User: How can a small protein grip a surface that mixes bulky tryptophans with charges of both signs and exposed backbone? That is the problem at this site on a MarR family transcriptional regulator from Pseudomonadota.

Target: MLIHCKRAYEPAMADDGQRFLVDRLWPRGVSHERLQAQWLKEVAPSNELRQWFDHRAERWDEFRQRYWRELAAQPRSLAPLRDALAAGPVTLVYGARDTGHNQAVALRDYLLAHPRRAA

Starting 80-residue minibinder: NDDDYEEDGGEEGNRIREIISFLYYAKAMLRSFAKMIDKIASYVESGNLEDAKALFISLLRQMNALAKNAIWVYEKHLAR

Modelled complex:
């Protein structure tokens, strides 16, 4: 299972596989044509959690735990991502400047830790 | 407010943007599928039928995933 995280401002590449924007809000100045990603607004952190985190790296551990609880509570919202991962590589696209402490990294870690179970 | 993000477009504005983003995403995937078909044809012409078969299976899986995503988008945003 191969999952990349890329900022919305980086060029889309063939090796990205299927691309999903995982932000609650749209990244400023990015066109649909340049983005080339399905916007999965529903998998993004809640507005309350996003606003509380406010890009503060010292809150990262708690943000990750709370976001994972949100994801576990709405597993059907992950269906497009899980279907895409079954078909090949996936890239989680995000707008945040901090490339190590953002929701795309936390979501990647969640999907890797909770793979789809065999039917 | 985060300066790196646009203002929330509201429920209807977000719904429209989710639909449009999927359409542009689907267009990009269809372009990729066209290139894969060219490569499959090249493998067949050179007699490399094992690579042609493997790539064709990959294409079918990716087309199926795109179709499932299209249905998901339709059911979520257009069918109501």
């Amino acid at each position: 299972m191969l999952i990349h995280c890329k900022r919305a401002y980086e060029p889309a590449m063939a090796d990205d596989g299927q691309r999903f924007l995982v932000d609650r809000l749209w990244p400023r100045g990015v066109s649909h044509e340049r983005l080339q990603a399905q916007w999965l607004k529903e998998v993004a952190p809640s507005n309350e959690l996003r606003q509380w985190f406010d890009h503060r790296a010292e809150r990262w551990d708690e943000f990750r735990q709370r976001y994972w609880r949100e994801l576990a509570a709405q597993p059907r919202s992950l269906a497009p991502l899980r279907d895409a991962l079954a078909a090949g590589p996936v890239t989680l696209v995000y707008g945040a400047r901090d490339t190590g402490h953002n929701q795309a990294v936390a979501l990647r870690d969640y999907l890797l830790a909770h793979p789809r179970r065999a039917a | 407010n985060d300066d790196d993000y646009e203002e929330d477009g509201g429920e209807e504005g977000n719904r429209i943007r989710e639909i449009i983003s999927f359409l542009y995403y689907a267009k990009a995937m269809l372009r990729s599928f066209a290139k894969m078909i060219d490569k499959i044809a090249s493998y067949v012409e050179s007699g490399n039928l094992e690579d042609a078969k493997a790539l064709f299976i990959s294409l079918l899986r990716q087309m199926n995933a795109l179709a499932k995503n299209a249905i998901w988008v339709y059911e979520k945003h257009l069918a109501r």

Model: This design lays its N-terminal loop and two helices across the site. Every structure and effect on binding here is a computed estimate, not a measurement.

User: Is complex formation favoured or disfavoured by E18→Q in the binder's first helix?

Model: Favoured, the prediction says. E18 rests on target W39 and K41 but lies near the like charge of target E42. Glutamine keeps that packing, hydrogen-bonds to the K41 backbone and presumably relieves the repulsion. This mutant becomes the parent sequence.

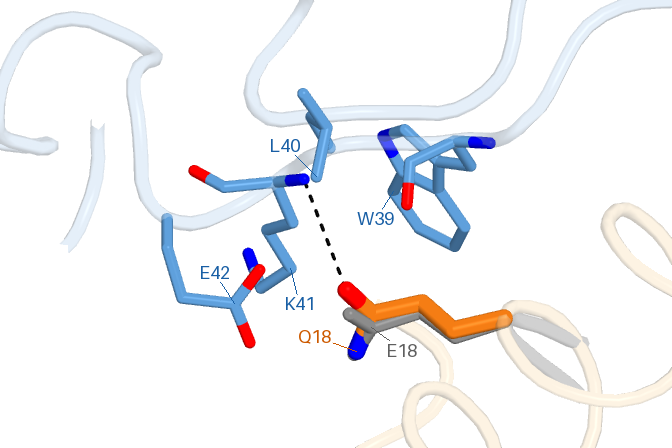
E18→Q beside target W39, K41 and E42, with the old side chain gray, the new one orange and target residues blue. Only one of the repeated predictions is pictured each time, with dashes for its possible hydrogen bonds; the discussion ignores those that don't recur across predictions.

User: Does S21→L, in the same helix, retain, exceed or fall short of the parent's binding?

Model: It is predicted to fall far short. S21 sits against target W26 and W39, hydrogen-bonding to H32 and the W39 backbone. The mutant cannot be placed reliably on the target, so its contacts are unknown; leucine may be too bulky for this polar niche.

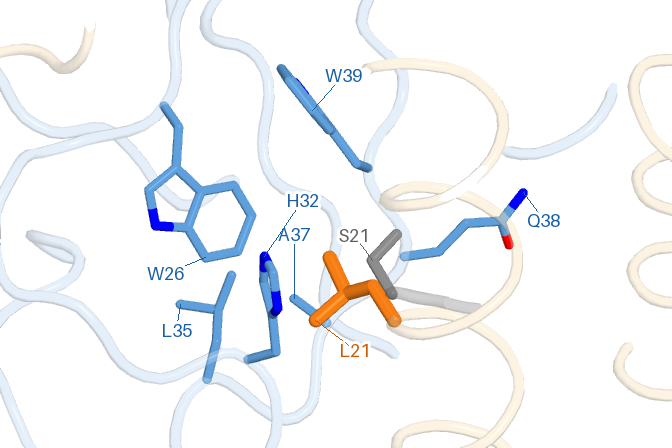
S21→L among target W26, H32, Q38 and W39.

User: Would F22→Q, next door, make the binder worse or better?

Model: Worse, by prediction. Both side chains lie against target Q38, and new hydrogen bonds elsewhere do not compensate. The contacts leave the drop unexplained, though a flat ring may cover Q38 better.

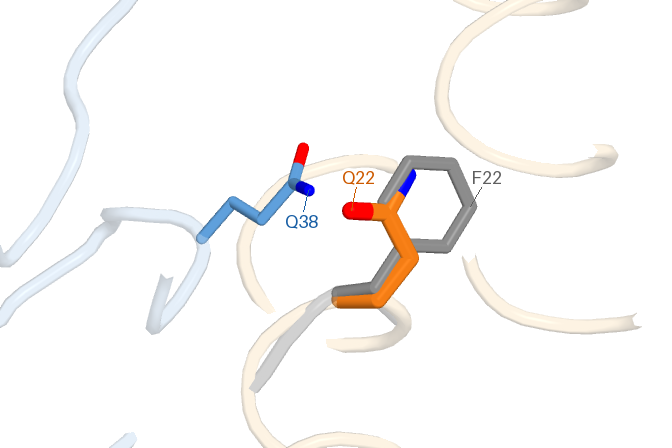
F22→Q next to target Q38.

User: Is the first-helix mutant R17→L a stronger binder?

Model: No, it is modelled as weaker. R17 stretches across target W26, H32 and W39, while leucine reaches only the last two. Binder S21 also loses its bond to the W39 backbone. A purely hydrophobic side chain seems a poor fit here.

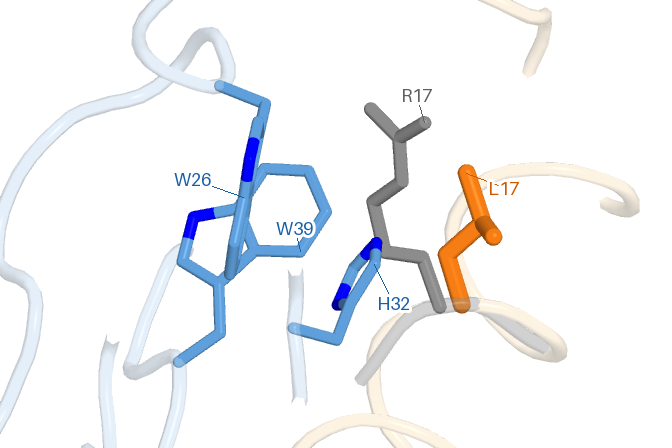
R17→L with target W26, H32 and W39.

User: Is it true that N14→P, early in that helix, leaves binding unaffected?

Model: No, predicted binding drops sharply. Proline touches target W39 and K41 just as asparagine does, but binder D8 leaves target L25 and pairs with K41. Losing the polar amide may disturb how the loop leads into the helix.

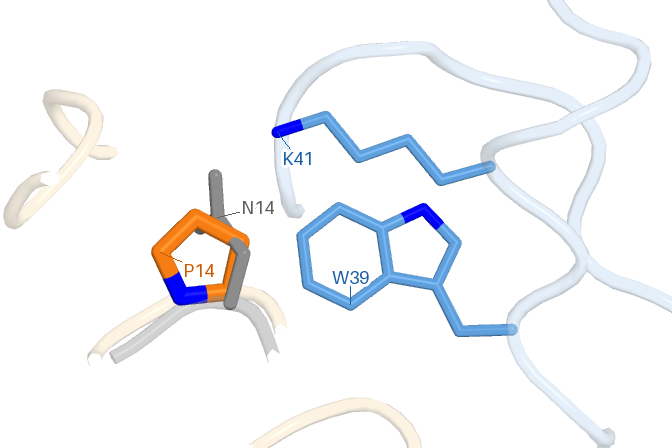
N14→P against target W39 and K41.

User: Does D3→E, in the binder's loop, favour or disfavour the complex?

Model: Neither; computed binding is about the same. Both residues hydrogen-bond to target R28 through their backbone, which a longer side chain need not disturb.

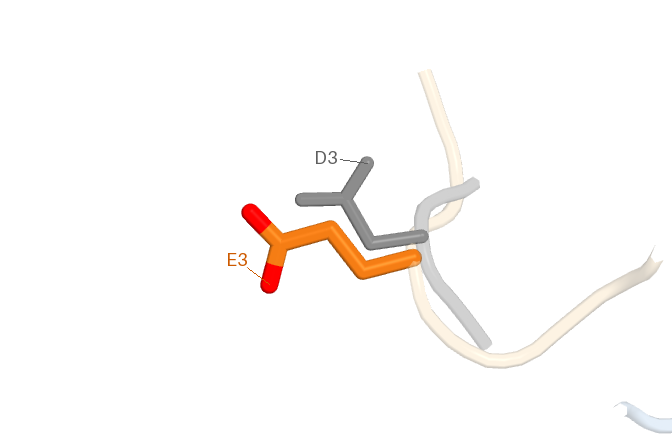
D3→E, with no target residue close enough to draw.

User: How does D3→Y compare with the parent sequence?

Model: It is expected to retain its binding. The bond to target R28 goes, and tyrosine only grazes target R97, suggesting that this position contributes little. The parent keeps D3.

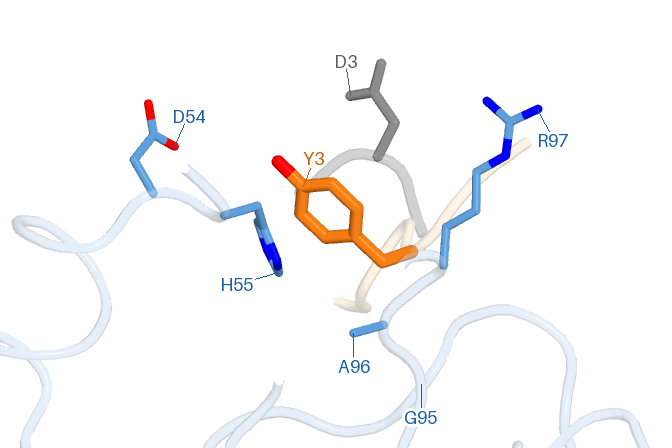
D3→Y near target H55, A96 and R97, with the old binder laid onto the new pose.

User: Hypothetically, would W72→R in the second helix make binding worse or better?

Model: Better, in the prediction. Tryptophan lies on target L40, E42 and P80. Arginine rests on A79 and P80 and forms a salt bridge with target D83, as binder K68 now does too. Positive charge apparently suits this acidic patch better than a large ring. The parent sequence now carries E18→Q/W72→R.

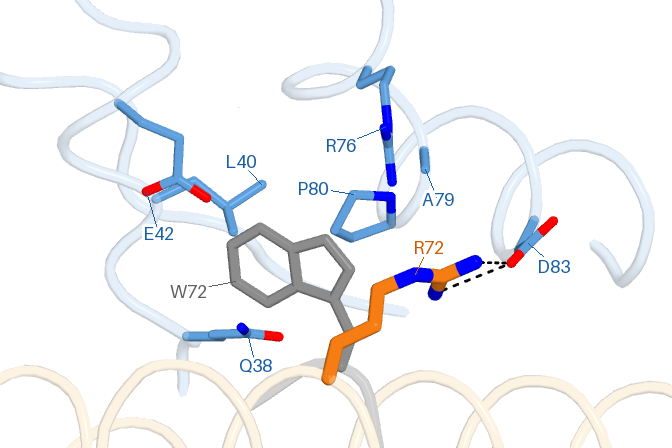
W72→R near target L40, E42, A79, P80 and D83.

User: Does E6→Q, in the loop, give a stronger binder?

Model: No, a weaker one is predicted. Glutamine preserves the backbone pairing with target W26 and the packing on W26 and R28, although the distant bridge from binder K68 to target D83 disappears. Glutamate's attraction to the positive R28 may be what is missed.

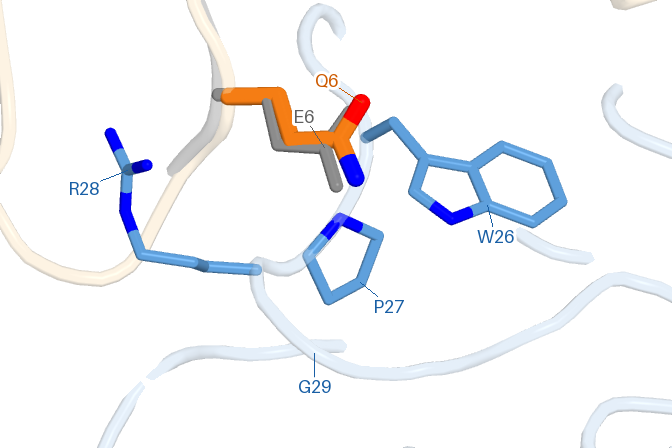
E6→Q alongside target W26 and R28.

User: Would R17→S leave binding unaffected?

Model: Yes, essentially, according to the prediction. Serine gives up target W26 but stays on W39 and hydrogen-bonds to H32 through both side chain and backbone. Those bonds may offset the lost packing, which leucine's side chain cannot do. R17 stays.

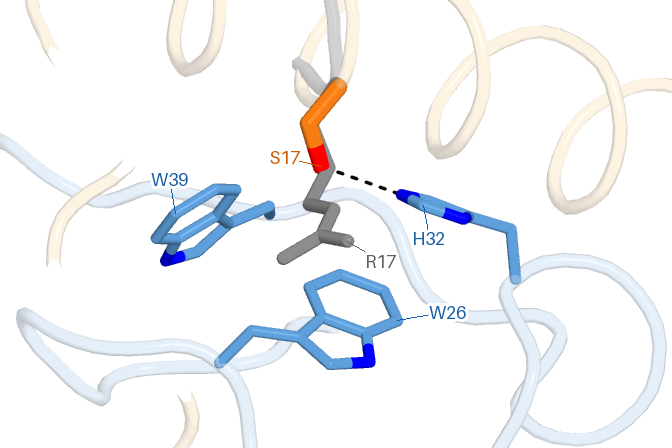
R17→S with target W26, H32 and W39.

User: Is complex formation favoured or disfavoured by E6→Y?

Model: Disfavoured, as modelled. Tyrosine moves onto target D23, L25, W26, P27 and G95, where binder Y5 sits in the parent. The backbone pairing with W26 is lost, as are the bonds from binder D3 and Y5 to target R28. The loop seems to slip out of register, and again loses a negative charge.

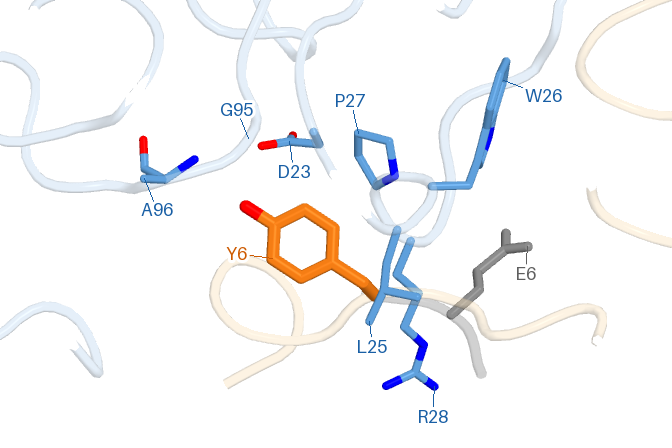
E6→Y among target D23, L25, W26, P27, R28 and G95.

User: Does Q62→M, in the second helix, retain, exceed or fall short of the parent's binding?

Model: It retains it, by prediction. Glutamine rests on target A87 and methionine merely brushes it, so this contact looks peripheral. The bridge from binder K68 to target D83 also goes, without evident cost. Q62 stays.

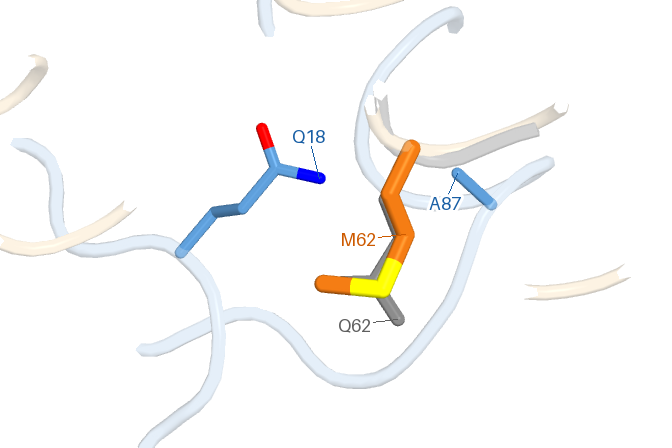
Q62→M near target Q18 and A87.

User: Would Y24→Q, in the first helix, make the binder worse or better?

Model: Worse, the modelling suggests. Either residue contacts target H32 and E33, but with glutamine, binder S21 loses its backbone bond to H32. The aromatic ring may hold that histidine more steadily.

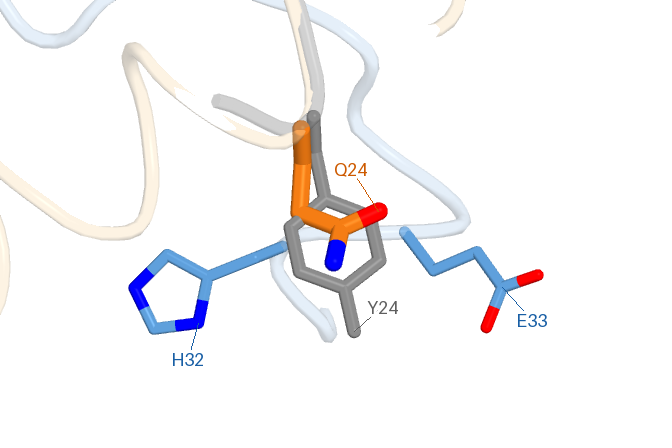
Y24→Q against target H32 and E33.

User: Is the binder's Q18→M mutant stronger?

Model: No, it should bind about as well, as computed. Methionine lies on target W39 and K41, whereas glutamine now touches only W39. Since both neutral residues serve, the earlier gain probably comes from removing the charge near target E42. The parent keeps glutamine.

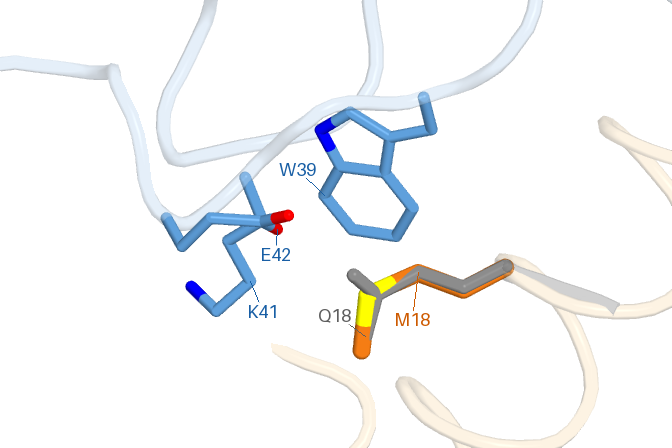
Q18→M beside target W39, K41 and E42.

User: Is it true that N14→L makes no difference?

Model: No, predicted binding falls steeply. Leucine still meets target W39 and K41, but binder D8 loses target L25, as it does with proline. Leucine suits helices, so proline's rigidity cannot explain both results. The polar amide probably matters, though the direct contacts do not show how.

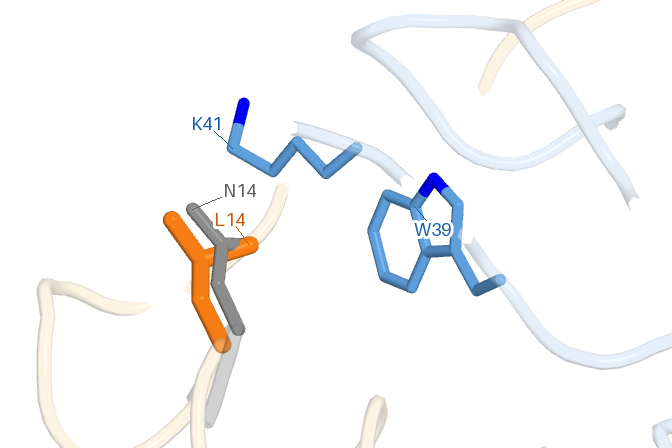
N14→L against target W39 and K41.

User: Does S21→G favour or disfavour the complex?

Model: It strongly disfavours it in the prediction. Glycine keeps the backbone bond to target H32, but loses the packing on W26 and the bond to the W39 backbone. Taken with leucine, this suggests a need for a small side chain with a hydroxyl; glycine may also loosen the helix.

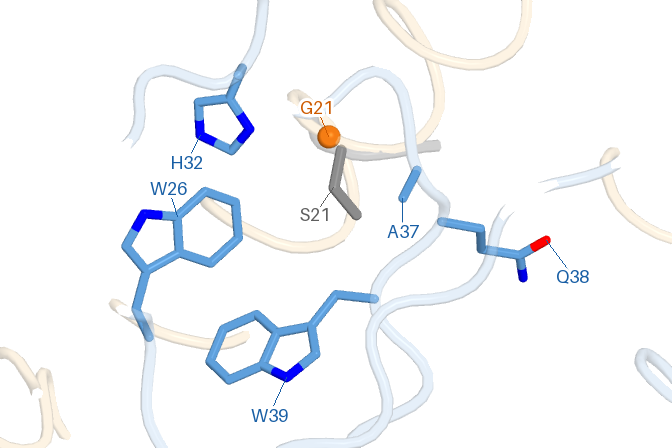
S21→G among target W26, H32, Q38 and W39.

User: How does Y25→N, in the first helix, measure up to the parent sequence?

Model: It exceeds it in predicted binding. Tyrosine hydrogen-bonds to the target's Q18 and lies on that residue, A37 and Q38. Asparagine keeps A37 and Q38 and bonds to the backbone of target Q36 instead. A short amide seems well matched to this exposed backbone, and the substitution joins the parent sequence.

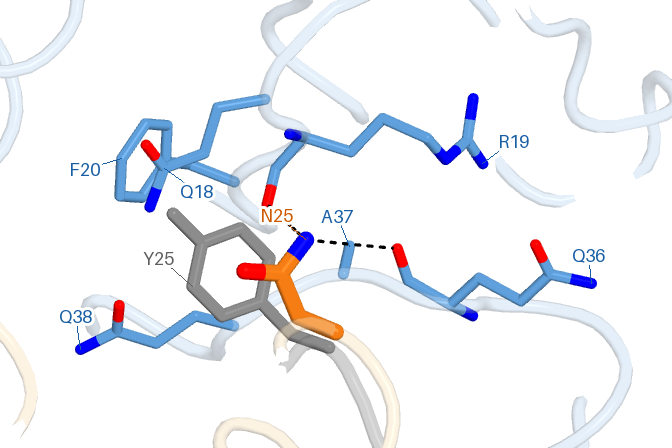
Y25→N near target Q18, Q36, A37 and Q38.

User: Which design is best overall, and what does this target want from a binder?

Model: The best is E18→Q/Y25→N/W72→R, with a confidently modelled interface and far better predicted binding than the start.

Its sequence: NDDDYEEDGGEEGNRIRQIISFLYNAKAMLRSFAKMIDKIASYVESGNLEDAKALFISLLRQMNALAKNAIRVYEKHLAR

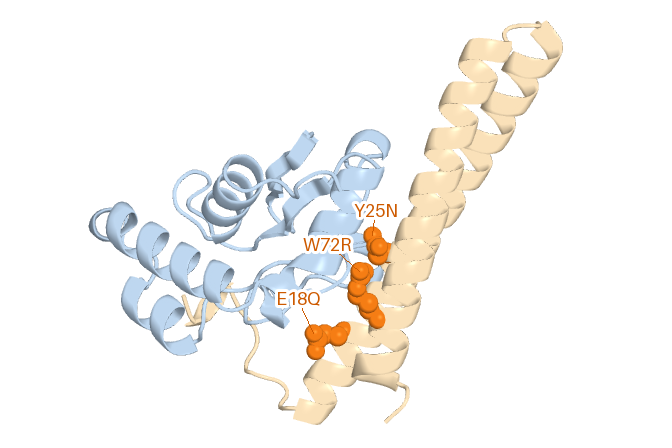
The final complex, target pale blue and binder pale orange, with the side chains of E18→Q/Y25→N/W72→R as orange spheres.

The predictions favour a first helix with small polar side chains at key points: binder N14 against target W39 and K41, S21 bonding to the W39 backbone, and N25 to the Q36 backbone. They favour aromatic rings at binder 22 and 24, over target Q38 and H32, and a neutral residue at 18. Position 17 accepts arginine or serine.

In the loop, they favour glutamate at binder 6 beside target R28, with Y5, never itself substituted, seated by target D23 and P27. In the second helix, they favour arginine at 72, facing target D83. Binder positions 3 and 62 appear tolerant.

The things to avoid, on these predictions, are negative charge at binder 18, leucine at 14, 17 or 21, proline at 14, glycine at 21, and giving up the acid at 6 or the rings at 22 and 24.